# Shaping a minibinder for an SsgA family protein

The target is an SsgA family sporulation/cell division regulator from Streptosporangiaceae.

Target sequence: MRTREITRGITLWPTDEPNFPLAAVISYRLDDPYAVRLAFVRGRTETVVYGFARALLAVGMNDPAGECDVLVAPHEEVDDYLVLTVRPEHGYPFAVYAQREHLQDFLDESFGLVPWGREHEHLGDLDDEISAFFREVAS

Starting minibinder: SLEILEAAREVDEDGEVSYDIRLRFEGRYYRAFAYPANLEVLIESEDGPPSPETVYAIVQELAQ

Predicted starting complex, target first:
Amino acid sequence: MRTREITRGITLWPTDEPNFPLAAVISYRLDDPYAVRLAFVRGRTETVVYGFARALLAVGMNDPAGECDVLVAPHEEVDDYLVLTVRPEHGYPFAVYAQREHLQDFLDESFGLVPWGREHEHLGDLDDEISAFFREVAS
Amino acid sequence: SLEILEAAREVDEDGEVSYDIRLRFEGRYYRAFAYPANLEVLIESEDGPPSPETVYAIVQELAQ
Repeated sequence: MRTREITRGITLWPTDEPNFPLAAVISYRLDDPYAVRLAFVRGRTETVVYGFARALLAVGMNDPAGECDVLVAPHEEVDDYLVLTVRPEHGYPFAVYAQREHLQDFLDESFGLVPWGREHEHLGDLDDEISAFFREVAS
Repeated sequence: SLEILEAAREVDEDGEVSYDIRLRFEGRYYRAFAYPANLEVLIESEDGPPSPETVYAIVQELAQ
């Protein structure tokens, strides 16, 4: 029986205070197949959560990739790390280091649930709604 | 060669539906906002507003 969610605890290091690591949880749900969630955790409580494209994380492993709230890039000097930059609604962007191997393992598990490029198979009516709308626009 | 990376249906407090779509087209990233009530589309990229030709091509691809 396949699980509906993959959850993995990870450690992140603020680029400006790397001696003070942050606990975080990254997760992927079958019923939200395009997205991953990164939650910063204090004790057992999620304090801040960022949702972003799984594909952005996957591309960002090798080339800088970003959208409004989240940028993912390889570390320019140390191959074992990625840099994640997040933009809160209020306040300044901040960046953390993440271990490449841990995020790659997470992505690989998520691709076992839903292969990259097959996400539309889990959207159902939304995919049909989008196609119908754009057919009307194109006419 | 258009790939939808993420899509969401949004519903405002008046019950009006919109779509927020993240996509990759010819090696570049775009975000499309669709508003069925007015038949409006807004397409953005990180490198500034896309050309009208690019907007047209994306719309045609999404219509398939």

Every structure and effect described here comes from a computed prediction of the interface, not from measurement.

## The binder's strands and helix

Problem. If I4K and V41P are made in the starting design, does binding suffer?

Solution. No, predicted binding improves, and this variant becomes the template, the design on which further replacements are made. The start has no reliable docking position. Now Lys4, on the binder's first strand, forms a salt bridge with target Asp127, while Pro41, on the fourth, rests against target Phe133, Phe134 and Val137. Both are sensible pairings, and either could explain the gain.

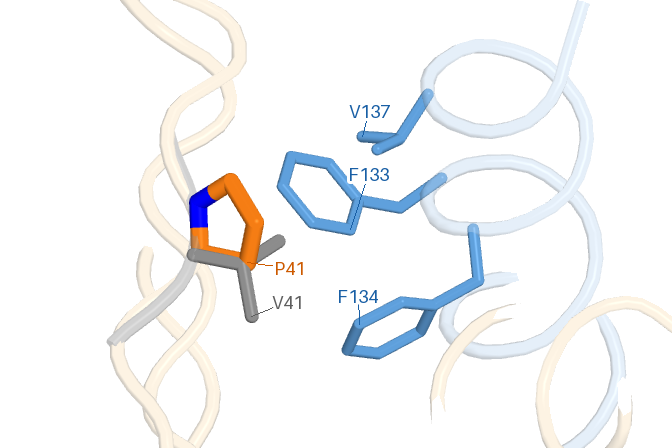
V41P beside target Phe133, Phe134 and Val137, with the old side chain gray, the new one orange and target residues blue. In every panel, a dashed line is a polar contact in that particular model; the text goes by what most predictions agree on, which may be fewer bonds.

Problem. Y19H with L39R: good idea or bad idea for binding?

Solution. Bad idea; predicted affinity drops sharply. In the template, Tyr19 on the second strand lies against target Leu126, Glu129 and Ile130 and hydrogen-bonds to Glu129. Leu39 on the fourth meets target Phe133, Glu136 and Val137. A smaller ring and a charged side chain probably cover these largely nonpolar surfaces poorly, and the variant has no dependable pose.

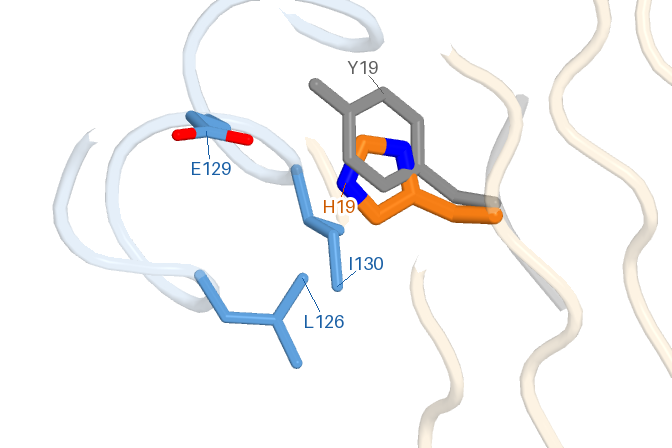
Y19H overlaid near target Leu126, Glu129 and Ile130.

Problem. Would I regret ordering L62S with A63G?

Solution. No, modelled binding improves, and both replacements join the template. At the end of the binder's helix, Ser62 still touches target Phe134. Gly63 loses alanine's packing against target Phe134 and Arg135 but keeps the backbone hydrogen bond to Arg135.

The binder also shifts. Its Lys4 trades the salt bridge for contact with target Met1 and Ile130, and its Leu5 pairs backbones with target Arg2. Binder Ala34 and Gln64 lose their contacts with target Phe134 and Ser131, respectively. Smaller side chains may permit a better overall seating.

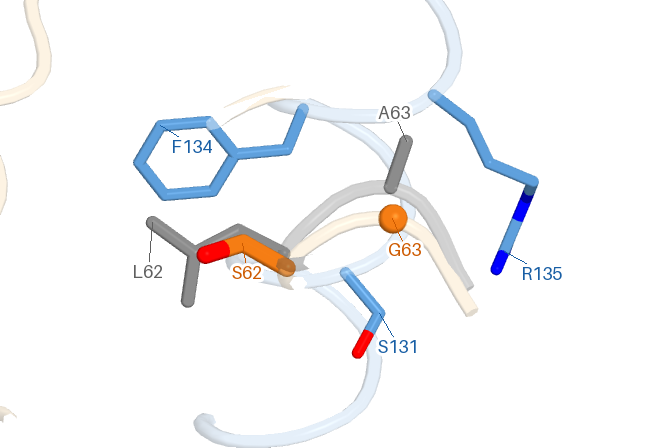
L62S and A63G beside target Ser131, Phe134 and Arg135.

## The first strand and other contact points

Problem. Does binding suffer with A7S and G63A?

Solution. Yes, the predicted loss is large, and no clear pose remains. The template's Ala7 nestles against target Met1 and Leu126 and pairs backbones with target Arg2 and Arg4. A hydroxyl may be unwelcome in that greasy spot, or the methyl restored at binder position 63 may disturb the seating.

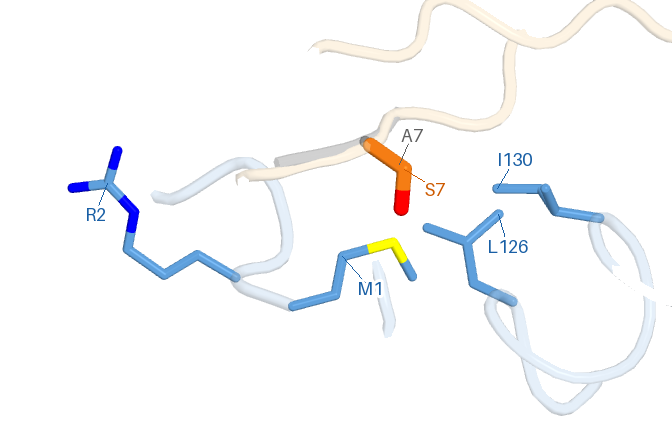
A7S overlaid near target Met1, Arg2, Leu126 and Ile130.

Problem. Are L5E, A7V and G63A a good idea together?

Solution. No, computed affinity falls steeply and the docking becomes uncertain. Binder Leu5 and Ala7 both pair with the target's N-terminal backbone. Glutamate favors strands less than leucine does, and valine may crowd target Met1 and Leu126. With G63A present again, the cause stays open.

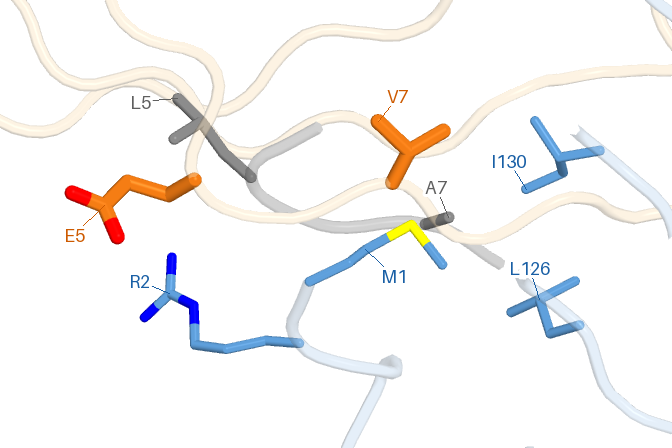
L5E and A7V overlaid near target Met1, Arg2, Leu126 and Ile130.

Problem. Would I regret ordering L5M, E10M and I21F?

Solution. Probably; predicted binding is much worse, with no settled pose. Met10 cannot reproduce binder Glu10's salt bridge with target Arg4. On the second strand, phenylalanine may be too bulky where Ile21 fits against target Ile130 and Phe134. Methionine could in principle keep Leu5's backbone bond, so its role is unclear.

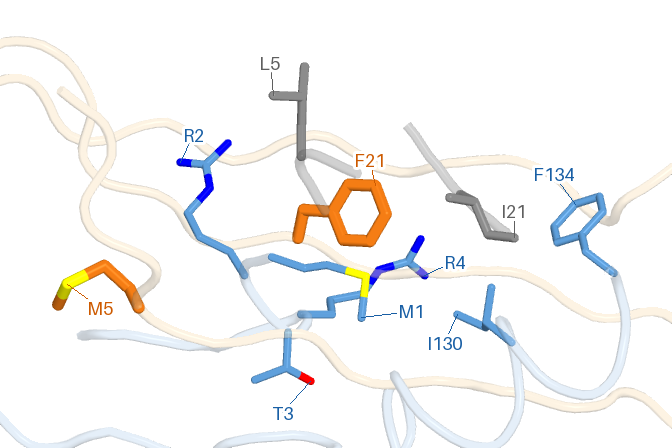
L5M and I21F overlaid near target Met1 to Arg4, Ile130 and Phe134.

Problem. If V11G and E40M are made, does binding suffer?

Solution. Yes, modelled binding weakens greatly and the pose is no longer reliable. Binder Val11 leans on target Glu121, whereas binder Glu40 only grazes target Phe133. Glycine removes a side chain and may loosen the first strand, making it a plausible but unproven cause.

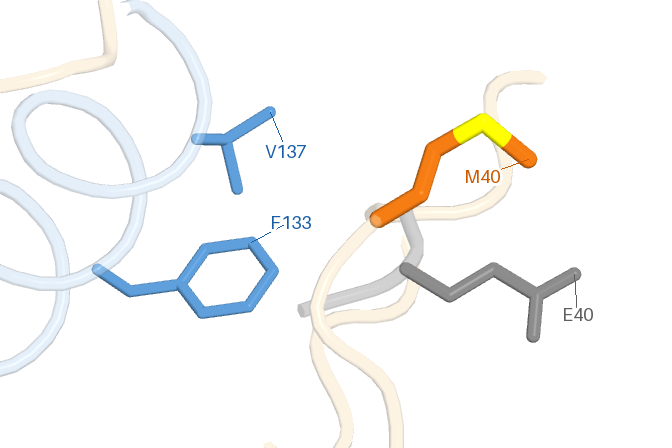
E40M overlaid near target Phe133 and Val137.

Problem. P41Y with G63A: good idea or bad?

Solution. Bad; predicted affinity drops. Binder Tyr41 reaches target Phe134 as well as proline's current partners, Phe133 and Val137. Binder Ala63 regains its packing on target Phe134 and Arg135. However, the pose shifts: binder Lys4 returns to target Asp127, leaving Met1 and Ile130, and binder Leu5 loses its backbone pairing. Extra local contact may come at the expense of the overall fit.

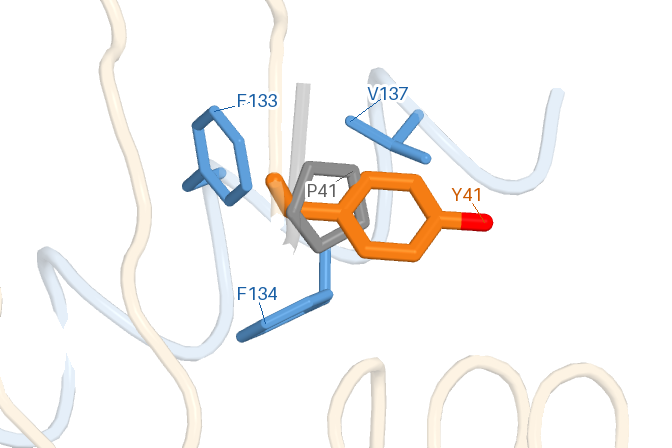
P41Y beside target Phe133, Phe134 and Val137.

Problem. Would I regret a variant with I21A, A32F and V59N?

Solution. Probably; computed binding is far weaker, with no convincing pose. Ala21 shortens the binder's reach toward target Ile130 and Phe134. Asn59 puts a polar amide where the helix's valine meets target Phe134, Val137 and Ala138. Phe32 adds bulk on the third strand, where alanine just brushes target Phe134. Any of these could spoil the hydrophobic fit.

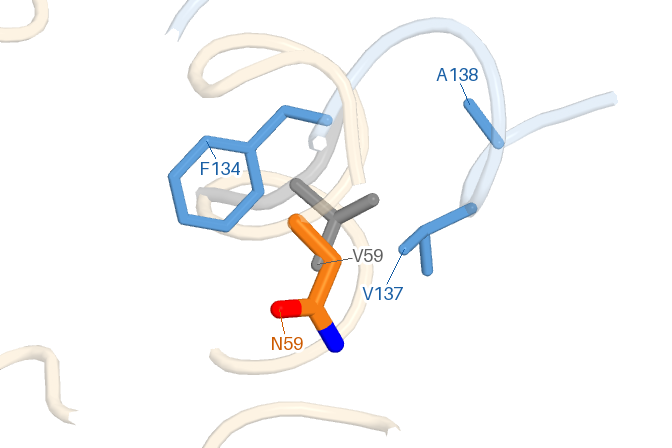
V59N overlaid near target Phe134, Val137 and Ala138.

Problem. Does binding suffer with A8D and I21E?

Solution. Yes, severely in the prediction, which finds no dependable pose. Binder Ala8 touches target Arg4, so aspartate might seem attractive, but it is a poor strand former. Glu21 brings a charge to the nonpolar target Ile130 and Phe134. Bigger, smaller and charged replacements of Ile21 all accompany losses, though none is tested alone.

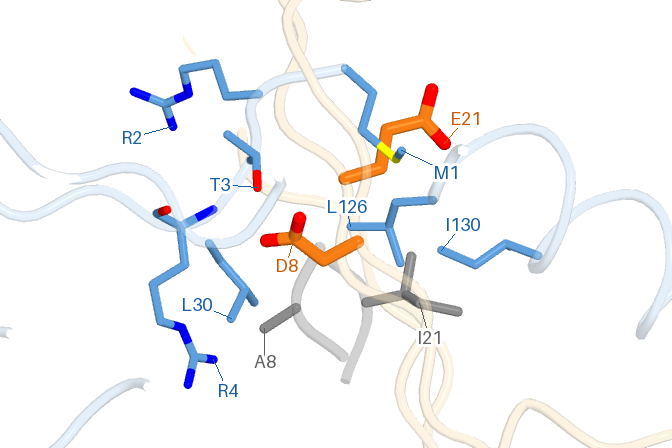
A8D and I21E overlaid near target Met1 to Arg4, Leu30, Leu126 and Ile130.

## The binder's loops

Problem. L5F with P36K: good idea or bad?

Solution. Bad; expected affinity falls a long way and the docking is unresolved. Pro36, in a binder loop, rests on target Phe133, and a flexible, charged lysine may lose both that fit and the loop's shape. The ring at position 5 could also disturb the backbone pairing with target Arg2.

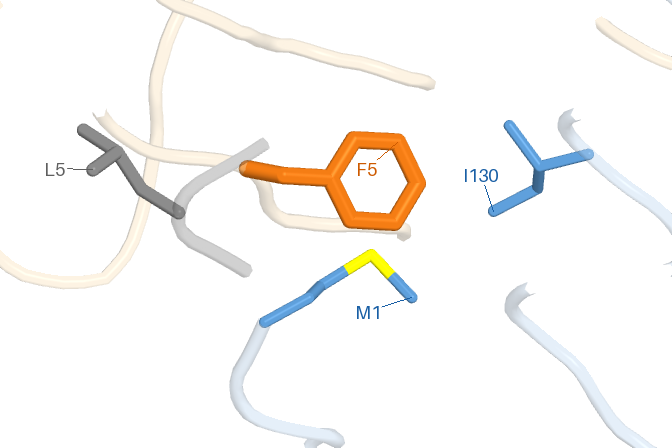
L5F overlaid near target Met1 and Ile130.

Problem. Would I regret ordering E13V, D14Y and D20N?

Solution. No, predicted binding improves greatly, and all three enter the template. In the loop after the first strand, Glu13 only skims target Arg118 and Asp14 has no lasting partner. Their successors engage another patch: Val13 pairs backbones with target Ala53 and touches Glu67, while Tyr14 lies against target Val70. Asn20, on the second strand, gives up aspartate's salt bridge with target Arg4 and has no steady contact.

As the pose shifts, binder Arg9 meets target Leu123 and binder Val11 meets target Tyr34. Binder Lys4 swaps target Met1 and Ile130 for the Asp127 salt bridge, and binder Leu5 loses its backbone pairing. Shedding acidic side chains plausibly helps the loop settle near target Glu67, although no single replacement can be credited.

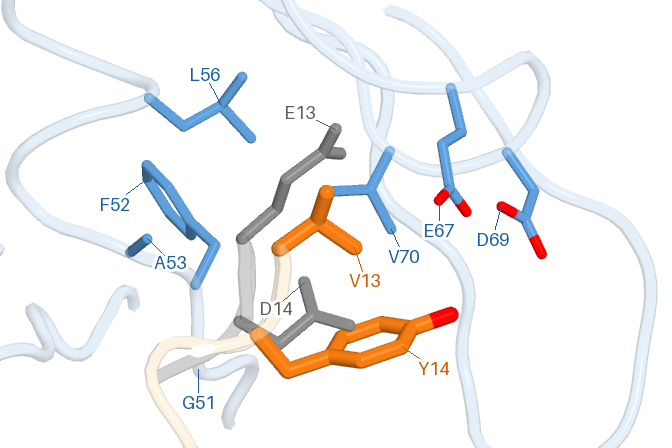
E13V and D14Y beside target residues including Ala53, Glu67 and Val70.

## Binder position 62 and the surrounding fold

Problem. If A8E, L39G and S62L are made, does binding suffer?

Solution. Yes, the modelled loss is large. Binder Leu39 packs against target Phe133, Glu136 and Val137, but glycine hardly reaches Phe133 and Val137. Binder Tyr14 also loses target Val70, while binder Ala34 gains target Phe134. Binder position 8 still only grazes target Leu126, and position 62 still meets target Phe134, so the missing Leu39 side chain is the likeliest cause.

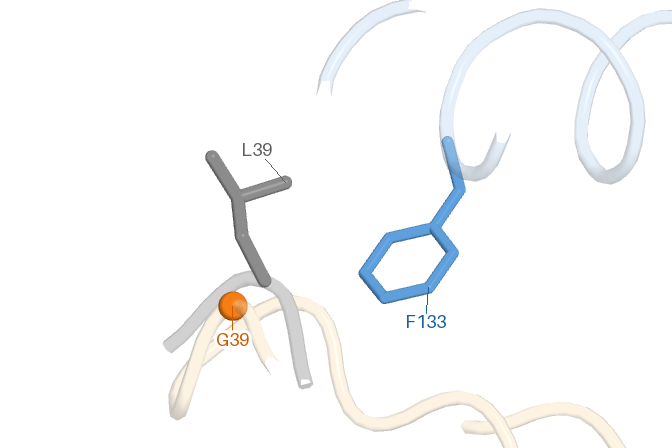
L39G beside target Phe133.

Problem. Y56E with S62L: good idea or bad?

Solution. Bad; predicted affinity drops sharply. Neither tyrosine nor glutamate at position 56, in the binder's helix, holds a target contact. Binder Leu62 keeps target Phe134 and binder Ala34 gains it, while binder Pro41 loses target Phe133. These small changes hardly explain the drop; Tyr56 may support the binder's own fold.

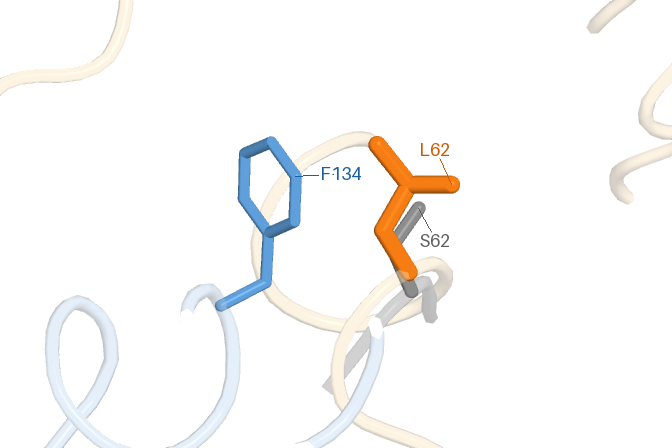
S62L beside target Phe134.

Problem. Would I regret ordering just A8E and S62L?

Solution. Not really; computed binding is about the same, and the template stays as it is. Binder Glu8, like alanine, only brushes target Leu126. Binder Leu62 keeps target Phe134 and adds a backbone hydrogen bond to target Ser131, and binder Ala34 gains Phe134, all without net benefit. Since this pair is tolerated, the large loss on adding L39G points to Leu39.

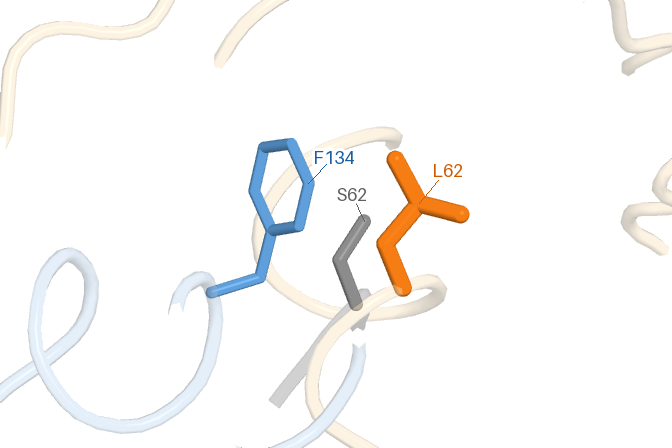
S62L beside target Phe134.

Problem. Does binding suffer with L42S and S62L?

Solution. Yes, predicted binding is much weaker, and no trustworthy pose emerges. Leu42, on the fourth strand, has no steady target contact, so direct contacts offer no explanation. As S62L can be tolerated, serine at 42 may weaken the binder's hydrophobic core.

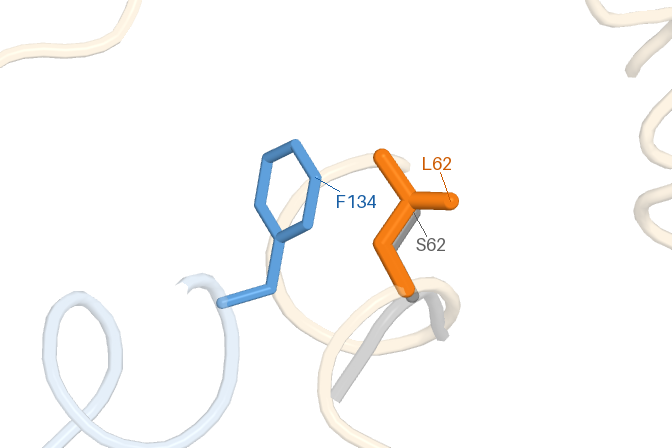
S62L overlaid near target Phe134.

Problem. F25Y with S62L: good idea or bad?

Solution. Bad; modelled affinity falls steeply. Neither ring at position 25, on the second strand, steadily touches the target. Binder Leu62 and Ala34 make the same contacts as in the tolerated A8E and S62L variant, leaving the loss unexplained. The added hydroxyl may fit poorly within the binder.

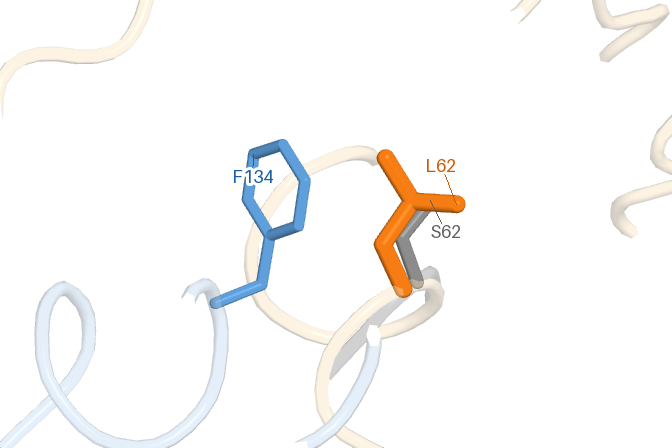
S62L beside target Phe134.

## What this target wants from a binder

The best design carries I4K, E13V, D14Y, D20N, V41P, L62S and A63G. It has a confidently modelled interface and is predicted to bind far better than the start.

Final minibinder: SLEKLEAAREVDVYGEVSYNIRLRFEGRYYRAFAYPANLEPLIESEDGPPSPETVYAIVQESGQ

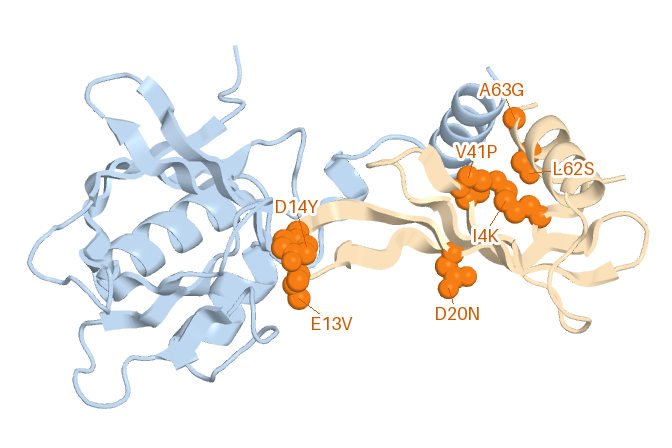
The final complex, with the target pale blue, the binder pale orange and side chains that differ from the start as orange spheres.

The predictions favor close nonpolar cover of the target's helical Ile130, Phe133, Phe134 and Val137, supplied by binder Ile21, Ala34, Pro36, Leu39, Pro41 and Val59. Leu39 has the clearest individual support. Binder Tyr19 adds both packing and a hydrogen bond to target Glu129. At the rim, binder Lys4 and Arg9 pair with target Asp127 and Glu129, and binder Gly63 hydrogen-bonds through its backbone to target Arg135. Position 62 can accommodate serine or leucine.

The predictions also favor an uncharged, hydrophobic loop, with binder Val13 and Tyr14 against target Ala53, Glu67 and Val70, flanked by binder Val11 and Val17 on target Tyr34. They disfavor variants that put charge, polar groups, gaps or extra bulk into the hydrophobic patch, though these replacements always come in combination. They also suggest keeping binder Phe25, Leu42 and Tyr56, which make no steady target contact but may hold the binding surface in shape.